Interviewer: The target is a plasmid stabilization system protein from Chitinophagaceae, with this sequence: MPYKLVYFDEVKQDIKEAKEWYRLQLKGLEKRFAQDIKTTILRLKERPTVHAIRYKNVRIAHPDIFPYAIHFYIDESSQTIVITAITHNSRNPIFSQKRT

The starting antibody Fv, numbered sequentially along each chain, is: VH: QVQLVQSGAEVKKPGSSVKVSCKASGYTFKLYAIHWVRQAPGQGLEWIGWIFAEINMTEYNEKFKGKATITADESTNTAYMELSSLRSEDTAVYYCARREGGRGLAYWGQGTLVTVSS VL: DIQMTQSPSTLSASVGDRVTITCRSSQSLLDDDGENNLEWYQQKPGKAPKLLIYKASNLASGVPARFSGSGSGTEFTLTISSLQPDDFATYYCFQNFGFKLTFGQGTKVEVK

Modelled complex:
């Protein structure tokens, strides 16, 4: 059984803000950001445990191009991957850690 | 107080190369693309290309592919543009510029005159 | 690549005149958010260009109200409602639709 994906409500805003930033810098760059995130999420669904736990029960996956971190944990009892945050690597991570 | 300060004027011989620098201050350098624009004497503005250091991405006007190479050094907050195989038609003022988000190129360097003569 | 064509190339005018400059793009600059990715720049001899208008019609900070931009899609206009001595300069349109950007060839506004 493949893992199910569930997102914290805040992740929608995380993606919206990042896309808006890149779009304002160079039109079309937001689409490349979105594809990089999508590709990374598909990879972490296949092998989520190759990503080490970084804090509490949360693991981090990194996109190939954009300097972001995809924060997630695994609920093995429900076979669910829970995406908790998508954050810029240079920003303060305290806000994403407080979500969990 | 975003500032872009460019290197000084250069006089070069045909066939040589030149590297123009653009030192940025007053903002987080890697988070914004730096654009390069040229203006030959008595002529209009031409966009050369941009670099976005955060993602190590560049884009060039096709006219300048193979002529210009744009790089950045995050440790010194400096963008560079190198022109190779210089010819007399490469004589121009070269500007670096940065966008104010979706509001266009609001910040410009002072320009660097590159003169190519024998 | 998107081609940008300005008209006229040179314009002779007097202080107080209404001045109109036209810019045409080879492709629509209207994006899927409804914004026109067209800017206008002013340049005086020996100086870097100055941003006047962004998104076809929005005045940049500190730009006098006598400047206005209009148009959509492939045709755009810069208007100076009452030309002042400080407005004798060269004006460029500039498209920022996508990753490859293009200036128009410029329009010189000079004293009649």
């Amino acid at each position: 059984m493949p893992y199910k994906l569930v997102y914290f409500d805040e992740v929608k805003q995380d993606i919206k803000e990042a896309k808006e930033w890149y779009r304002l810098q160079l039109k079309g760059l937001e689409k490349r950001f979105a594809q990089d995130i999508k590709t990374t999420i598909l990879r972490l669904k296949e092998r989520p445990t190759v990503h080490a736990i970084r804090y509490k029960n949360v693991r981090i996956a990194h996109p190939d191009i954009f300097p972001y971190a995809i924060h997630f944990y695994i609920d093995e009892s429900s076979q669910t991957i829970v995406i908790t945050a998508i954050t810029h690597n240079s920003r303060n991570p305290i806000f994403s850690q407080k979500r969990t | 107080q975003v500032q872009l300060v460019q290197s000084g004027a250069e006089v070069k011989k045909p066939g040589s190369s030149v590297k123009v620098s653009c030192k940025a201050s007053g903002y987080t350098f890697k988070l914004y693309a730096i654009h390069w624009v040229r203006q030959a004497p008595g002529q209009g503005l031409e966009w050369i290309g941009w670099i976005f250091a955060e993602i190590n991405m560049t884009e060039y006007n096709e006219k300048f592919k193979g002529k210009a190479t744009i790089t950045a050094d995050e440790s010194t907050n400096t963008a560079y543009m190198e022109l190779s195989s210089l010819r007399s038609e490469d004589t121009a003022v070269y500007y670096c510029a940065r966008r104010e988000g979706g509001r266009g190129l609001a910040y410009w360097g002072q320009g660097t005159l590159v003169t190519v003569s024998s | 690549d998107i081609q940008m064509t300005q008209s006229p190339s040179t314009l002779s005018a007097s202080v107080g005149d209404r001045v109109t400059i036209t810019c045409r793009s080879s492709q629509s600059l209207l994006d899927d958010d409804g914004e026109n990715n067209l800017e206008w720049y002013q340049q005086k001899p020996g100086k870097a260009p100055k941003l006047l208008i962004y998104k076809a019609s929005n005045l940049a900070s500190g730009v006098p109200a006598r400047f206005s931009g209009s148009g959509s899609g492939t045709e755009f206009t810069l208007t100076i409602s009452s030309l002042q001595p400080d407005d004798f300069a060269t004006y460029y349109c500039f498209q920022n639709f996508g990753f490859k950007l293009t200036f128009g060839q410029g329009t010189k506004v000079e004293v009649k």

How does it sit?

Designer: Every structure and outcome here comes from comparing computer predictions, not from measurement. The heavy chain covers the target's Trp21 to Leu29, a helix end and loop, while heavy Glu54 hydrogen-bonds to target Tyr22 and His88. Light-chain aspartates pair with target Arg23 and Lys27.

Interviewer: What does heavy arginine 99 to lysine do?

Designer: The arginine grazes target Leu24 and Gln25. Predicted affinity is essentially unchanged, so the start stays. Lysine keeps the charge and the same faint contacts.

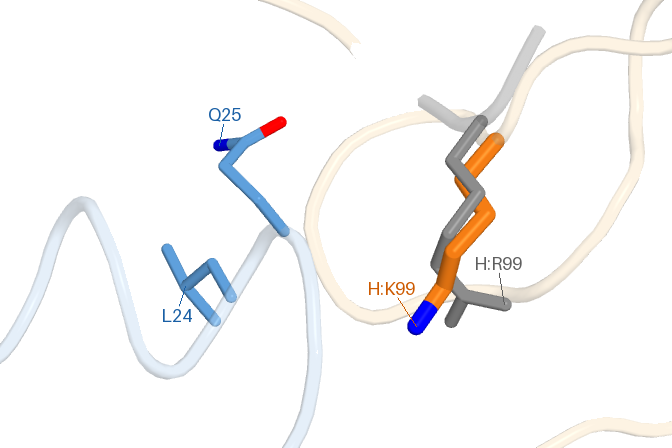
Heavy arginine 99 to lysine near target Leu24 and Gln25, with the old side chain gray, the new orange and the target blue. The close-ups each come from a single predicted structure, whose polar contacts are dashed; the text counts only contacts that most of the models share.

Interviewer: And heavy glutamate 54 to phenylalanine with heavy methionine 57 to lysine?

Designer: Glu54 makes those hydrogen bonds, and Met57 rests against target Leu29. The variant ranks far lower, with no reliable placement. Losing polar partners or putting charge beside leucine could each be costly.

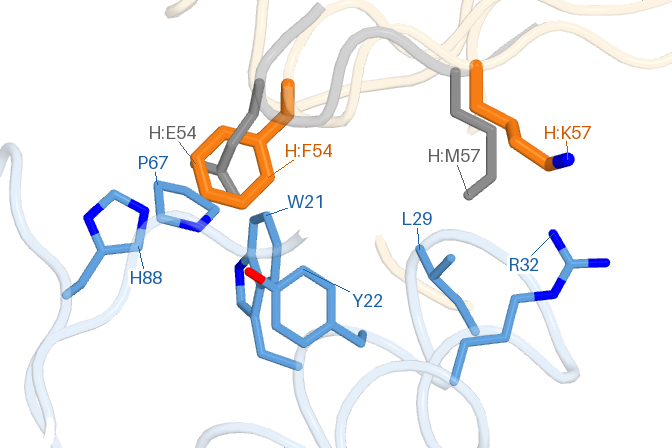
Heavy glutamate 54 to phenylalanine and methionine 57 to lysine, with target Tyr22, Leu29 and His88.

Interviewer: What about heavy glycine 101 to alanine with light phenylalanine 99 to leucine?

Designer: Gly101 skims target Leu24, and Phe99 lies against target Gly28, Leu29 and Arg32. The pair is predicted to improve binding and becomes the best design so far. Leucine keeps those contacts, alanine also brushes target Gln25, and heavy Arg99 hydrogen-bonds to Gln25's backbone. Alanine may steady its loop, but either substitution could be responsible.

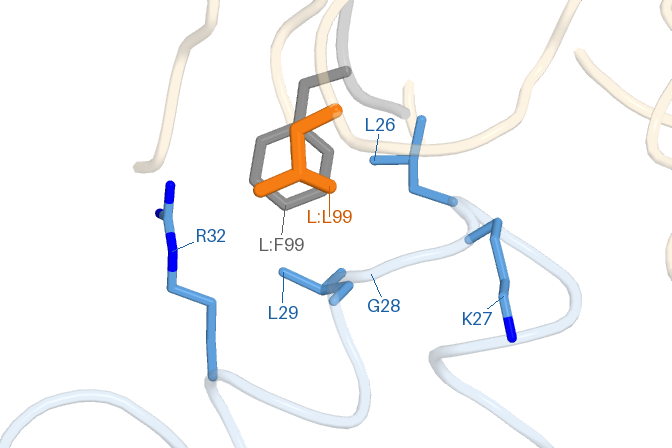
Light phenylalanine 99 to leucine beside target Gly28, Leu29 and Arg32.

Interviewer: Heavy tryptophan 50 to phenylalanine with heavy arginine 99 to histidine?

Designer: Trp50 contacts target Leu26, and Arg99 has that backbone bond. Predicted affinity decreases. Phenylalanine still meets Leu26, but histidine loses the bond. Both replacements may offer too little reach.

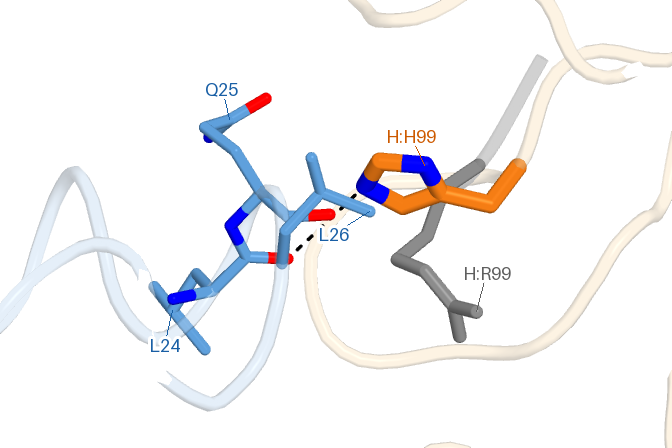
Heavy arginine 99 to histidine near target Leu24, Gln25 and Leu26.

Interviewer: How about heavy leucine 31 to histidine with light aspartate 33 to lysine?

Designer: Leu31 now only skirts target Trp21 and Gln25, while Asp33 forms a salt bridge with target Arg23. This is a better predicted binder, and both substitutions carry forward. Histidine settles against Trp21, and lysine lies along Arg23. Light Glu35 and Asn37 gain polar bonds to target Lys27, which may help offset the lost bridge.

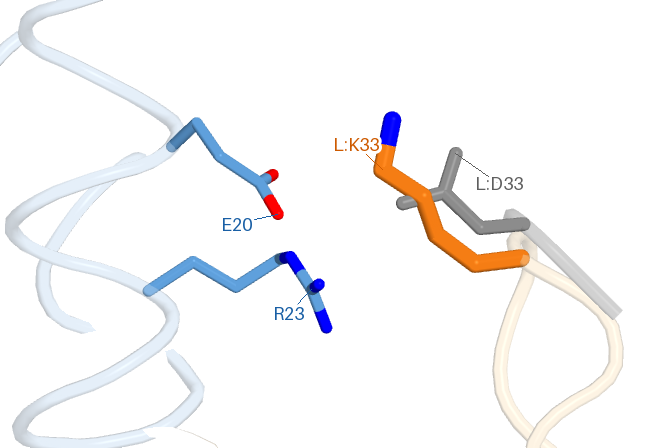
Light aspartate 33 to lysine near target Glu20 and Arg23.

Interviewer: Heavy tyrosine 32 to phenylalanine with light asparagine 37 to glutamine?

Designer: Tyr32 touches target Gln25, and Asn37 hydrogen-bonds to target Lys27. The variant ranks about level and is not kept. Phenylalanine holds the contact, suggesting the hydroxyl is dispensable. Lys27 loses its hydrogen bond and salt bridges, at surprisingly little predicted cost.

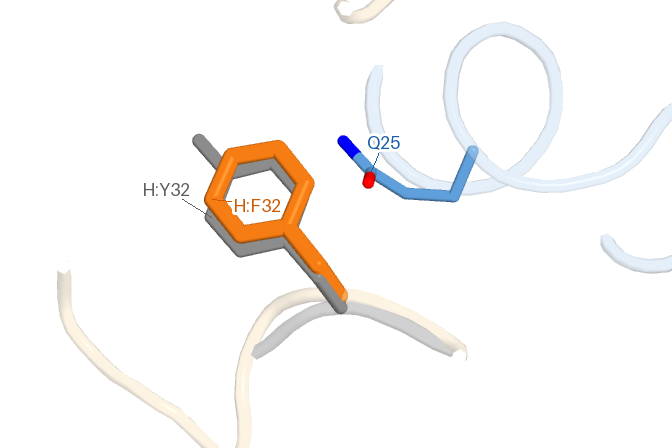
Heavy tyrosine 32 to phenylalanine beside target Gln25.

Interviewer: What of heavy glutamate 54 to tyrosine with light glycine 98 to arginine?

Designer: Glu54 bonds to target Tyr22 and His88, and Gly98 grazes target Lys27. The combination is computed to be unfavorable. Tyrosine contacts target Trp21, Tyr22 and His88 without those hydrogen bonds, and arginine brings positive charge near Lys27. Either could hurt.

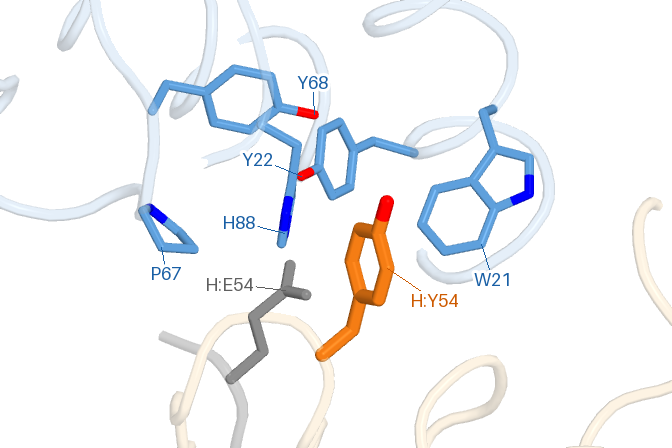
Heavy glutamate 54 to tyrosine among target Trp21, Tyr22 and His88.

Interviewer: Heavy histidine 31 back to leucine, with heavy glutamate 54 to phenylalanine?

Designer: His31 leans on target Trp21, and Glu54 has its usual partners. The result is a poorer predicted binder. Leucine adds target Pro93, while phenylalanine meets target Tyr22, His88 and Asn92 and bonds to His88 through its backbone. These contacts apparently cannot replace what the old side chains supply.

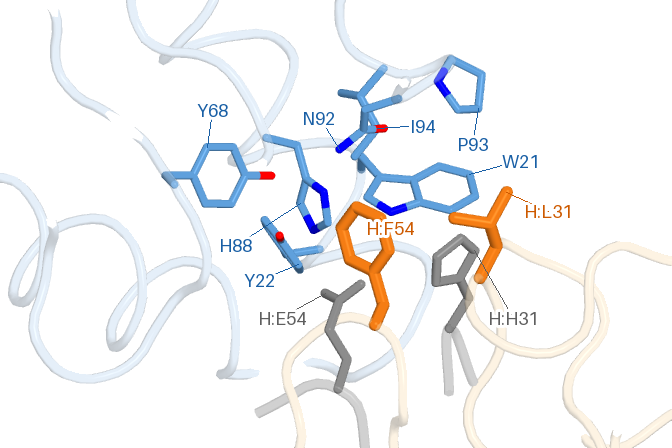
Heavy glutamate 54 to phenylalanine and histidine 31 to leucine, with target Trp21, Tyr22, His88 and Pro93.

Interviewer: And heavy histidine 31 to tyrosine with heavy glutamate 54 to valine?

Designer: From the same contacts, with target Trp21 and with Tyr22 and His88, predicted affinity decreases sharply. Tyrosine still meets Trp21, but valine hardly reaches target Pro67 and His88. The lost hydrogen bonds probably contribute.

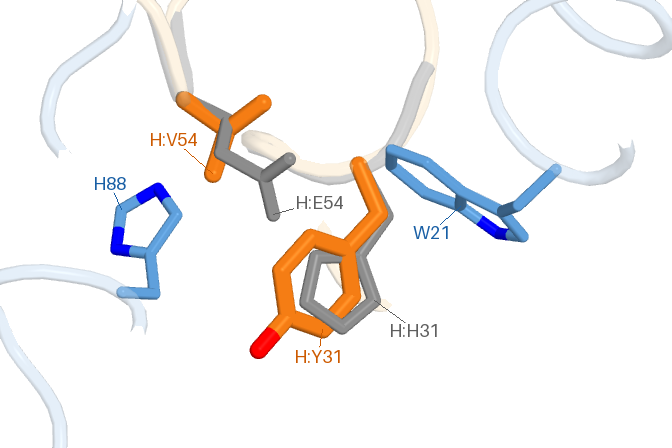
Heavy glutamate 54 to valine and histidine 31 to tyrosine near target Trp21 and His88, with the old binder overlaid on the new pose.

Interviewer: Light aspartate 31 to glycine with light leucine 99 to tyrosine?

Designer: Asp31 pairs with target Lys27, and Leu99 covers target Gly28, Leu29 and Arg32. This is predicted to impair binding severely. Tyrosine adds hydrogen bonds to Arg32 and Gly28's backbone, but Lys27 loses its hold on both Asp31 and light Asn37. That loss may dominate, though tyrosine could also fit poorly.

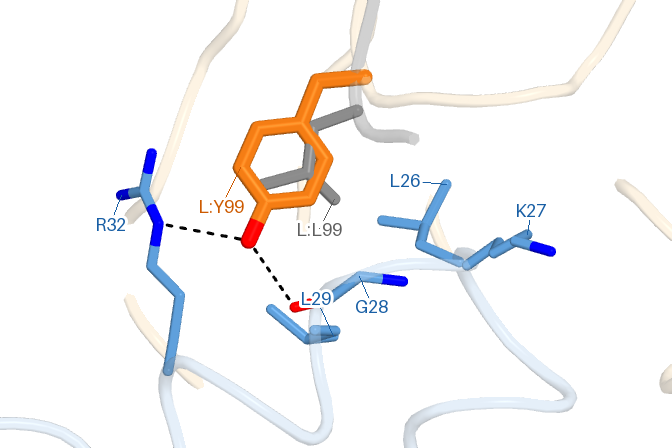
Light leucine 99 to tyrosine beside target Gly28, Leu29 and Arg32.

Interviewer: Heavy glutamate 54 to valine with light glycine 98 to aspartate?

Designer: Glu54 holds target Tyr22 and His88, while Gly98 sits at the fringe of target Lys27. The variant ranks lower. Aspartate just brushes Lys27 and Gly28, and valine only skims target Pro67, again suggesting the missing hydrogen bonds matter.

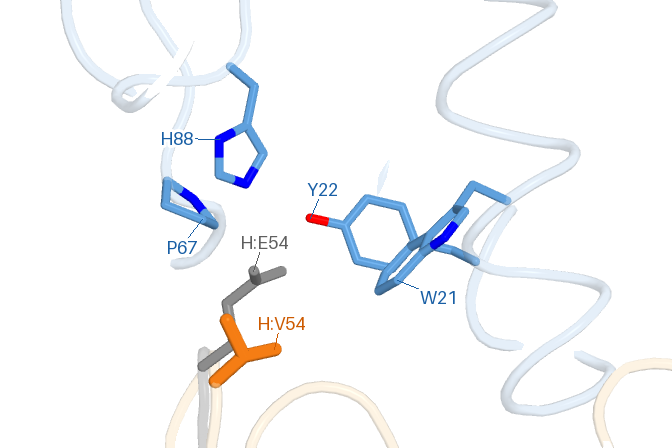
Heavy glutamate 54 to valine near target Tyr22, Pro67 and His88.

Interviewer: What about heavy isoleucine 55 to leucine with heavy arginine 99 to proline?

Designer: Ile55 nestles among target Leu29, Ile65 and Phe66, and Arg99 is back to grazing target Leu24 and Gln25. Together they are computed to be unfavorable. Leucine loses Ile65, and heavy Glu54 loses its bond to target Tyr22. Leucine's different branching or proline's constrained backbone may shift the loops.

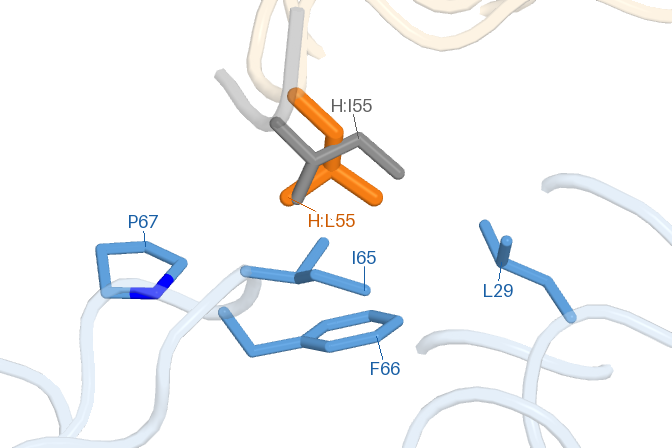
Heavy isoleucine 55 to leucine beside target Leu29, Ile65 and Phe66.

Interviewer: Heavy glutamate 54 to serine with heavy glycine 102 to isoleucine?

Designer: Glu54 bonds to target Tyr22 and His88, and Gly102 bonds backbone to backbone with target Leu24. This is a much poorer predicted binder. Serine seems too short for glutamate's partners, and isoleucine trades the backbone bond for nonpolar contact with Leu24.

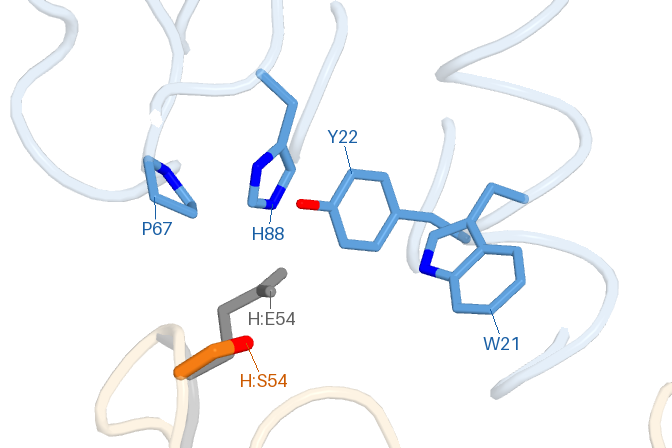
Heavy glutamate 54 to serine near target Tyr22, Pro67 and His88.

Interviewer: And light glycine 98 to aspartate alone?

Designer: Glycine has only slight contact with target Lys27. Predicted affinity increases, making this the best design so far. Aspartate merely skirts Lys27 and Gly28, and light Glu35 and Asn37 lose their bonds to Lys27, so the contacts don't explain it. Longer-range attraction to the lysine is possible. The result also points to heavy Val54 as the liability in their earlier pairing.

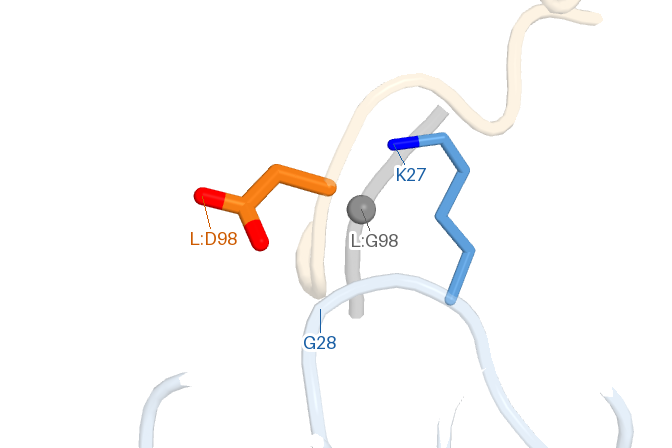
Light glycine 98 to aspartate near target Lys27 and Gly28.

Interviewer: Light leucine 99 back to phenylalanine?

Designer: Leucine now touches target Leu26, Gly28 and Arg32. Predicted binding holds about steady, so leucine stays. Phenylalanine exchanges Leu26 for Leu29. Either seems to fit, hinting that heavy Ala101 drove their earlier shared gain.

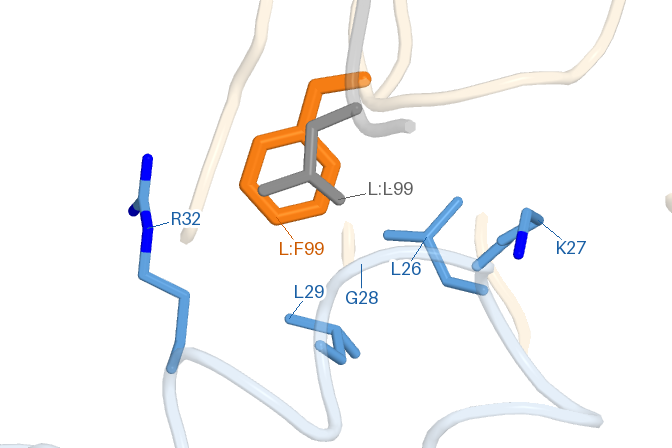
Light leucine 99 to phenylalanine among target Leu26, Gly28, Leu29 and Arg32.

Interviewer: Which design is best overall?

Designer: The one carrying heavy His31 and Ala101 with light Lys33, Asp98 and Leu99. It ranks far higher than the start, with a confidently predicted interface. Its sequence is: VH: QVQLVQSGAEVKKPGSSVKVSCKASGYTFKHYAIHWVRQAPGQGLEWIGWIFAEINMTEYNEKFKGKATITADESTNTAYMELSSLRSEDTAVYYCARREAGRGLAYWGQGTLVTVSS VL: DIQMTQSPSTLSASVGDRVTITCRSSQSLLDDKGENNLEWYQQKPGKAPKLLIYKASNLASGVPARFSGSGSGTEFTLTISSLQPDDFATYYCFQNFDLKLTFGQGTKVEVK

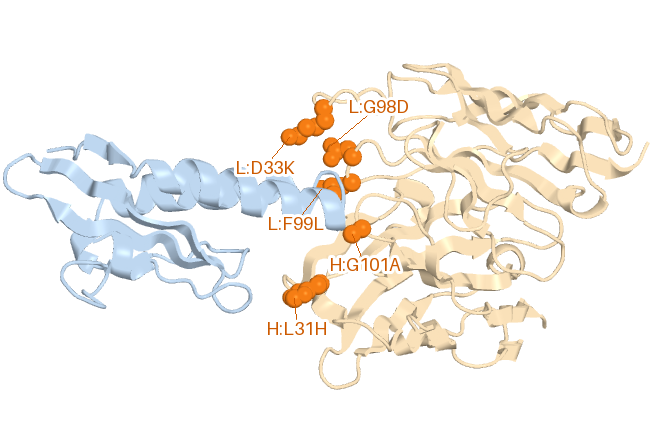
The final complex, with the target pale blue, the binder pale orange and side chains that differ from the start as orange spheres.

Interviewer: What does this target want from a binder?

Designer: The predictions favor glutamate at heavy 54, bonding to target Tyr22 and His88. Every variant replacing it ranks lower, though each carries another substitution. They also favor nonpolar cover for target Leu26, Leu29, Ile65 and Phe66 from heavy Trp50, Phe52, Ile55 and Met57, with heavy His31 against target Trp21. Small residues at heavy 101 and 102 suit target Leu24, and aspartates at light 31 and 98 suit target Lys27. Light 99 accepts leucine or phenylalanine. Avoid giving up Glu54's hydrogen bonds, Gly102's backbone bond or light Asp31's salt bridge merely to gain contacts elsewhere.